# Design review of a minibinder for a YceI family protein

The target is a YceI family protein from Chitinophagaceae, possibly a single domain of it.

Target sequence: MKFIAALLLCISVNTYAQKYTPVDTASKVHFVIKNFGINTGGDFSGLKGDISFSADNPAACSFNVSVEASTIDTDNSMRDKSLAEEEYFDAAKFPLITIVSTKIEKTNKTAAGFYYFTGNLTIKGVTKSISFPFQVKEEKNGLLFTGSFEINRMDFGLGEQSIVLGNQVAVTLSVFAKKN

Starting binder, 67 residues in three helices: KLYKLMFDFKQFLKQFEKEDIEDYIEELQEEFAEEVDDDYDDDEKEEIFAKVFAKYRKKLLKIKEKK

Predicted structure:
Amino acid sequence: MKFIAALLLCISVNTYAQKYTPVDTASKVHFVIKNFGINTGGDFSGLKGDISFSADNPAACSFNVSVEASTIDTDNSMRDKSLAEEEYFDAAKFPLITIVSTKIEKTNKTAAGFYYFTGNLTIKGVTKSISFPFQVKEEKNGLLFTGSFEINRMDFGLGEQSIVLGNQVAVTLSVFAKKN
Amino acid sequence: KLYKLMFDFKQFLKQFEKEDIEDYIEELQEEFAEEVDDDYDDDEKEEIFAKVFAKYRKKLLKIKEKK
Repeated sequence: MKFIAALLLCISVNTYAQKYTPVDTASKVHFVIKNFGINTGGDFSGLKGDISFSADNPAACSFNVSVEASTIDTDNSMRDKSLAEEEYFDAAKFPLITIVSTKIEKTNKTAAGFYYFTGNLTIKGVTKSISFPFQVKEEKNGLLFTGSFEINRMDFGLGEQSIVLGNQVAVTLSVFAKKN
Repeated sequence: KLYKLMFDFKQFLKQFEKEDIEDYIEELQEEFAEEVDDDYDDDEKEEIFAKVFAKYRKKLLKIKEKK
């Protein structure tokens, strides 16, 4: 009896975070790259995963979310097919693009909703650490997470070096997650 | 479509060594980006790209003639 009570007290106070499920149709995973010197963009979908979030306890927060590489949509079906092949995303072999948090930090003590993400991004079987600021807004039935970061596509083996296609890819995330 | 023109020009570039064309491609990209407004639709961007493409295609073919 006493051991069980002590164990429950240690677990329940400092590690709890509300669980959320991302809603693909209310979310956007967008990227932009330079092609011939102008911006070209696309989206990924099939967003799924597990989110634990506590506004006042960053240490209890975790994100383990993915999109499906085969859902790449640049508004051109011929380009989308090419991007899903071995030279680029190789979606048949690497179906998921995944981000997994390792550390969440609060970045503003006076304004609510400002955080710093650190975690691992996996694309095409290559895992790289990324960090970026993000914001959280309360919505009617969940939370809206927004943030952005840049990657170098060459670090993940996404195509070859090109004189006309840029290396830097700007990623913009708008993830709505419904309260479980 | 703009992507089709870009793809076709990218295929055309494969006949050249990167070192021979880098300066022309940089000029092409600067000229294209200078004439394109982000508010333009794909048809407007396509028209601009076609004009820039024709100009630089001629310049690049002169490189082949000199080799």

The site spans three stretches of the target: N35 to N39, which includes hydrophobic F36 and I38; a loop carrying I163 and V164; and a more polar patch around N76, M78, R79 and S82. All structures and binding effects described here are computed, not measured.

1. The first candidate is Y3S/I25L. Binder Y3, in helix 1, rests against target R79, and I25, in helix 2, against target I163. Predicted binding deteriorates versus the starting design, which is kept. The candidate cannot be placed reliably on the target. Losing the aromatic ring or shifting the branch point at position 25 could each loosen the fit.

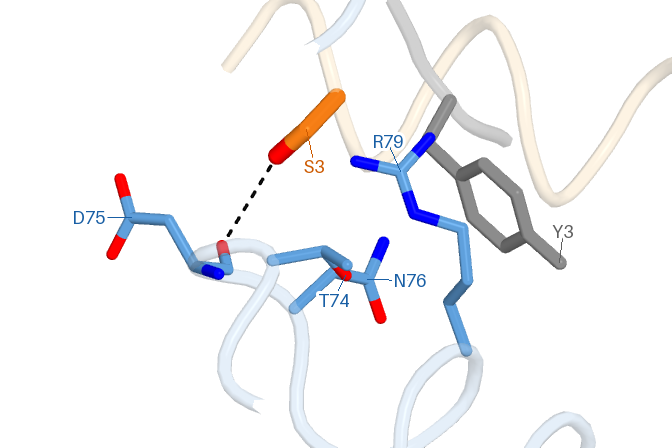
Y3S with target T74, D75, N76 and R79, showing the old side chain in gray, the new one in orange and target residues in blue. The close-ups each come from a single predicted structure, whose polar contacts are dashed; the text counts only contacts that most of the models share.

2. Y3Q/Q29F replaces the same tyrosine along with binder Q29, which touches target F36 and hydrogen-bonds to the backbone of G37 and I163. It would seem that the pair leaves predicted affinity lower. No dependable binding geometry emerges. Phenylalanine cannot make those hydrogen bonds, a plausible cost, although Y3Q may contribute.

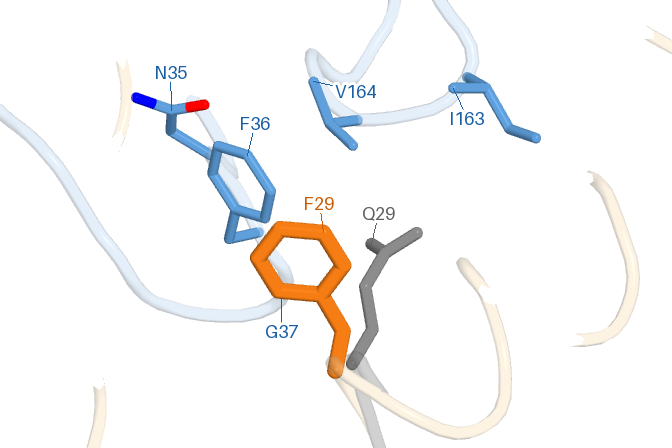
Q29F overlaid on the earlier design's pose, with target N35, F36, G37, I163 and V164.

3. M6Q changes a helix 1 methionine that lies against target F36 and I38. Under this substitution, the computed affinity moves upward. Q6 keeps the F36 contact and hydrogen-bonds to target N35, while binder F49 gains contact with target I38 and binder F53 with F36. Glutamine probably suits this spot because it has roughly methionine's reach and offers an amide to the neighbouring asparagine. M6Q is carried forward.

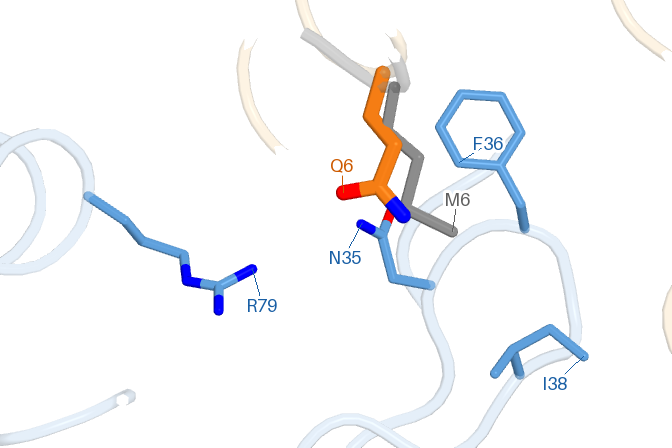
M6Q with target N35, F36, I38 and R79.

4. Q29N/D42E shortens binder Q29, now resting on target F36 and G37, and lengthens D42, a helix 3 residue with no consistent target contact. Modelled binding deteriorates versus the best design so far, and the bound arrangement is uncertain. The shorter amide may fall short of the target, but this pair cannot assign the loss.

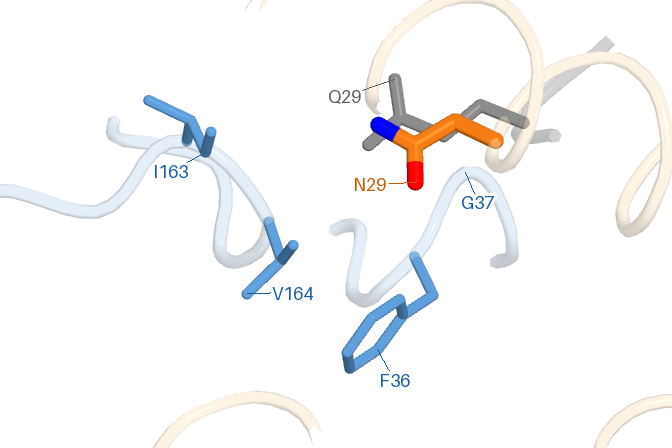
Q29N with target F36, G37, I163 and V164.

5. Y3F/Q29N combines that shortening beside target F36 and G37 with removal of the hydroxyl from binder Y3, which now touches target N76, M78 and R79. The pair appears to leave predicted affinity much lower. With no trustworthy complex to inspect, weakened polar interactions at both positions are only a possible cause.

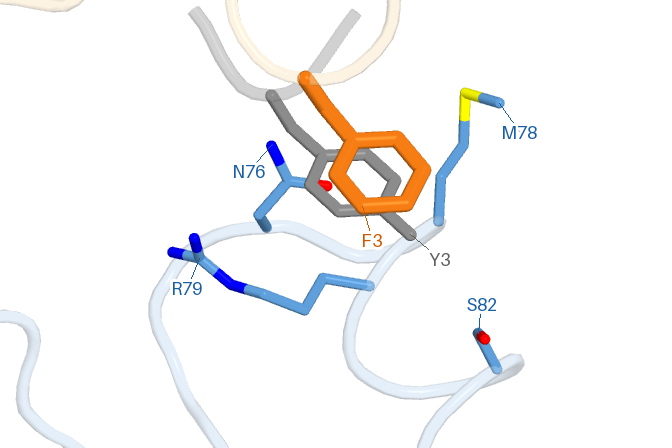
Y3F with target N76, M78, R79 and S82.

6. Q29N alone removes one methylene from the binder's contact with target F36 and G37. The expected affinity moves downward, and the binder finds no convincing placement. Since the amide is retained, reach is probably what matters here. This substitution could account for the loss in candidate 4 without any help from D42E.

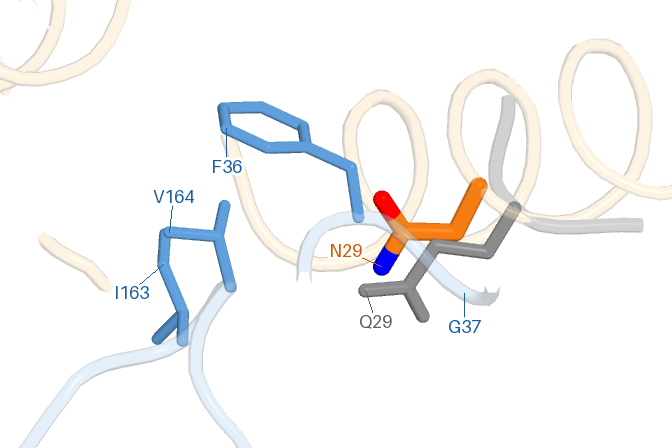
Q29N beside target F36, G37, I163 and V164.

7. Y3F alone alters the ring that meets target N76, M78 and R79. Predicted binding holds about steady versus the best design so far, and tyrosine stays. F3 still lies against M78 and R79, suggesting that the ring does most of the work in this background. Candidate 5 fares worse than its two substitutions do separately, which the contacts do not explain.

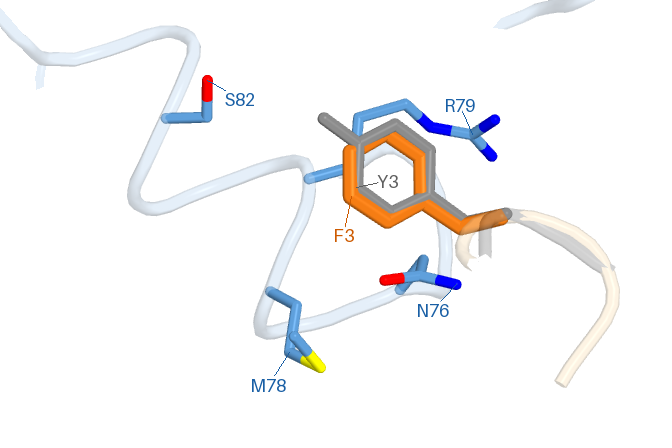
Y3F beside target N76, M78, R79 and S82.

8. K18A/F53L changes binder K18, which grazes target I163, and F53, which leans on target F36 from helix 3. It would seem that this leaves computed affinity far lower. The new contacts cannot be established. Leucine may enclose F36 less fully than a phenyl ring does, though the loss of the lysine could also matter.

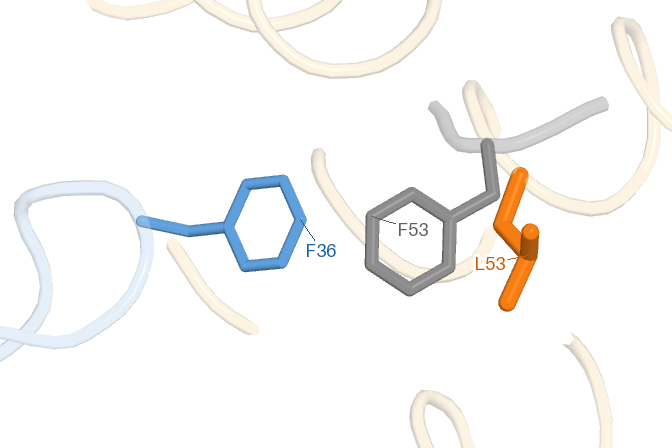
F53L with target F36.

9. L13F/L28V alters two binder leucines at the margin of the interface: L13 brushes target I163 and V164, and L28 brushes target F36. Under this pair, the modelled affinity moves sharply downward, with no well-defined complex. Extra bulk at 13 and a β-branched residue at 28, less suited to a helix, might each disturb the bundle.

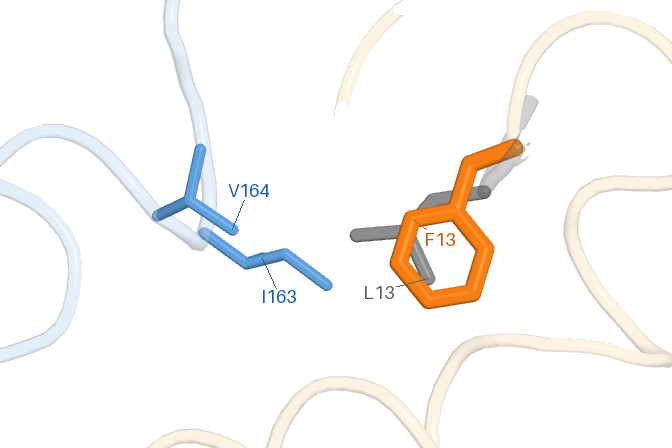
L13F with target I163 and V164.

10. I48V trims a helix 3 residue that makes no regular contact with the target. Predicted binding deteriorates versus the best design so far, and the binder's placement becomes unreliable. Interface contacts offer no explanation; the missing carbon may loosen packing within the binder.

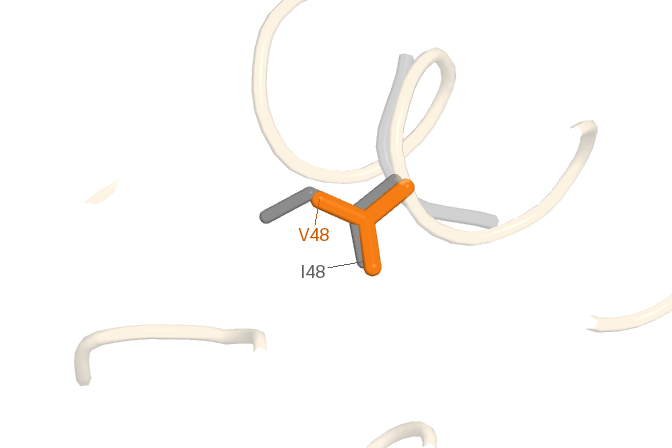
I48V, with no target residue close enough to draw.

11. F9H/L28S puts polar side chains in place of binder F9, which sits against target F36, and L28, which only just reaches it. The prediction leaves affinity much lower and gives no clear binding mode. Either substitution could erode the hydrophobic surroundings of F36 or the binder's own core.

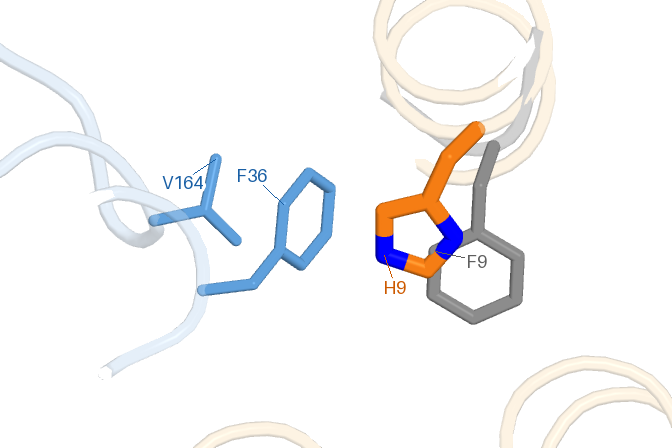
F9H overlaid on the earlier design's pose, with target F36 and V164.

12. L28W enlarges that same leucine at the edge of target F36. Under L28W, the computed affinity moves steeply downward, and no credible bound structure results. The indole is probably too large for the space. Taken with the paired valine and serine substitutions, this hints that position 28 needs leucine's size and shape despite its slight target contact.

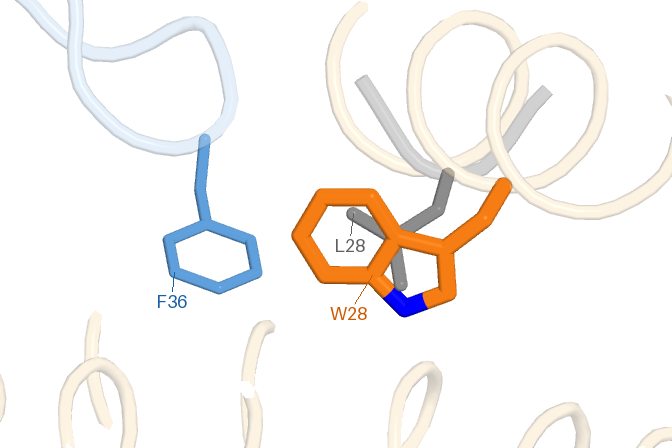
L28W with target F36.

13. K1N/K67Q replaces the binder's two terminal lysines, neither of which holds a contact with the target. Predicted binding improves greatly over the best design so far. N1 hydrogen-bonds to target N76 and touches M78, while binder Y3 gives up N76 and gains both packing and a hydrogen bond with target S82. Q67 makes no lasting contact. The new interactions point to K1N, and less positive charge near target R79 may help, but neither substitution is tested alone. Both are carried forward.

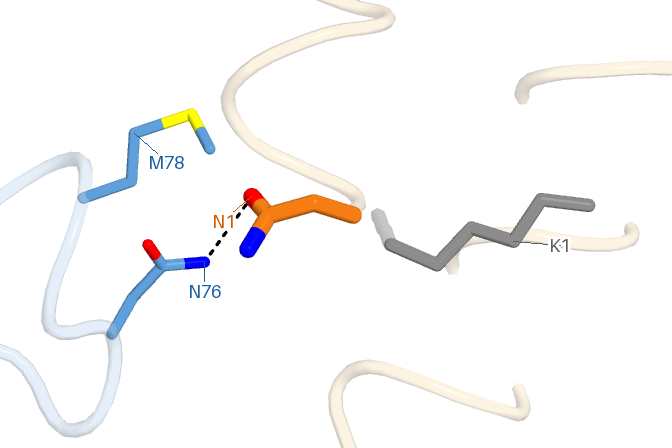
K1N with target N76 and M78.

14. D41S changes a loop residue just before helix 3 that has no stable partner on the target. It would seem to leave the modelled affinity lower. S41 has no partner either, so the contacts do not explain the result. Aspartate may help through its charge or by stabilising the start of the helix.

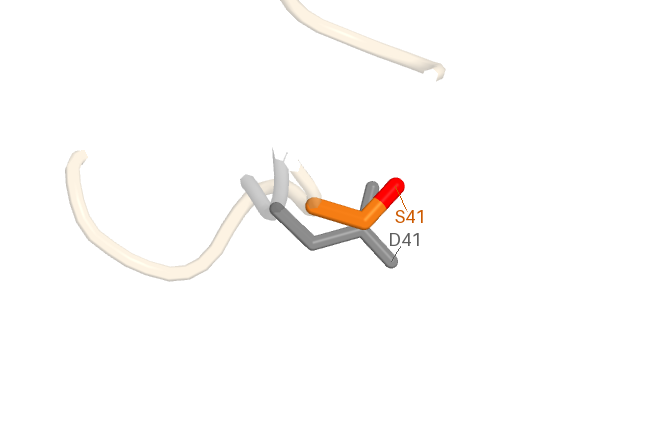
D41S, with no target residue near enough to show.

15. I21W places a large aromatic ring where a helix 2 isoleucine meets target I163. The expected affinity moves far downward, and the candidate has no secure position on the target. Tryptophan probably crowds a contact better suited to a compact aliphatic side chain.

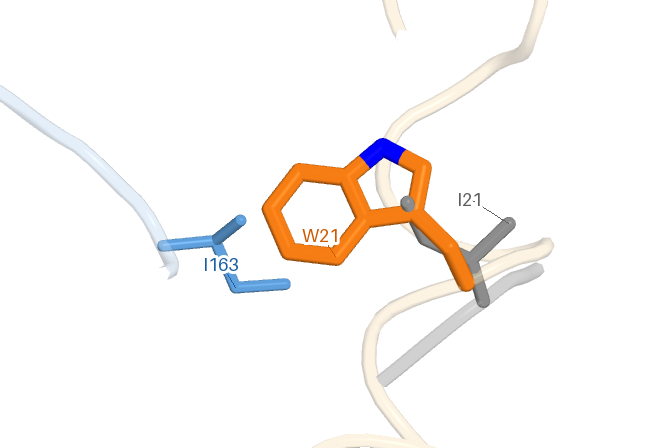
I21W overlaid on the earlier design's pose, with target I163.

16. Y3E/I21S replaces binder Y3, which lies along target M78, R79 and S82 and hydrogen-bonds to S82, and I21, the partner of target I163. Predicted binding deteriorates severely versus the best design so far, leaving the interface unresolved. Glutamate could in principle pair with R79, but any such benefit is apparently outweighed by losing the ring, the hydrophobic contact with I163, or both.

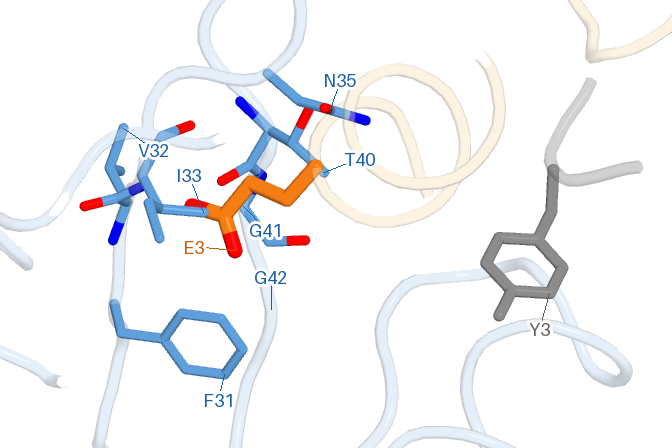
Y3E overlaid on the earlier design's pose, with target residues including F31, V32, I33 and N35.

The best design overall is candidate 13, which carries K1N/M6Q/K67Q. It is predicted to bind far better than the starting design, and its interface is modelled with confidence.

Final sequence: NLYKLQFDFKQFLKQFEKEDIEDYIEELQEEFAEEVDDDYDDDEKEEIFAKVFAKYRKKLLKIKEKQ

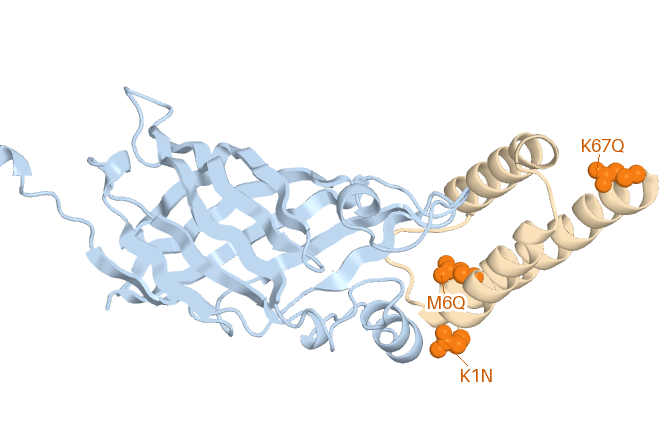
The final complex, with the target in pale blue, the binder in pale orange and the side chains changed by K1N/M6Q/K67Q as orange spheres.

The predictions favor a binder that surrounds target F36 with aromatic rings, here F9, F32, F49 and F53. Binder F32 and V36 cover target I38, the aliphatic I21 and I25 meet target I163, and K10 lies against target V164.

Around this hydrophobic centre, they favor polar groups of suitable reach: glutamine at 6 for target N35 and glutamine at 29 for the backbone of target G37. At the polar patch, the final model has binder N1 bonded to target N76 and an aromatic ring at 3 against M78 and R79, with its hydroxyl reaching S82. Binder D42 also hydrogen-bonds to N76 and forms a salt bridge with R79 in that model.

Single substitutions argue against shortening Q29, placing tryptophan at 21 or 28, and making I48V or D41S, which lower predicted affinity even without a steady target contact. Paired substitutions suggest, less directly, keeping aromatic residues at 3, 9 and 53, with phenylalanine rather than histidine at 9, and keeping 21 and 28 hydrophobic.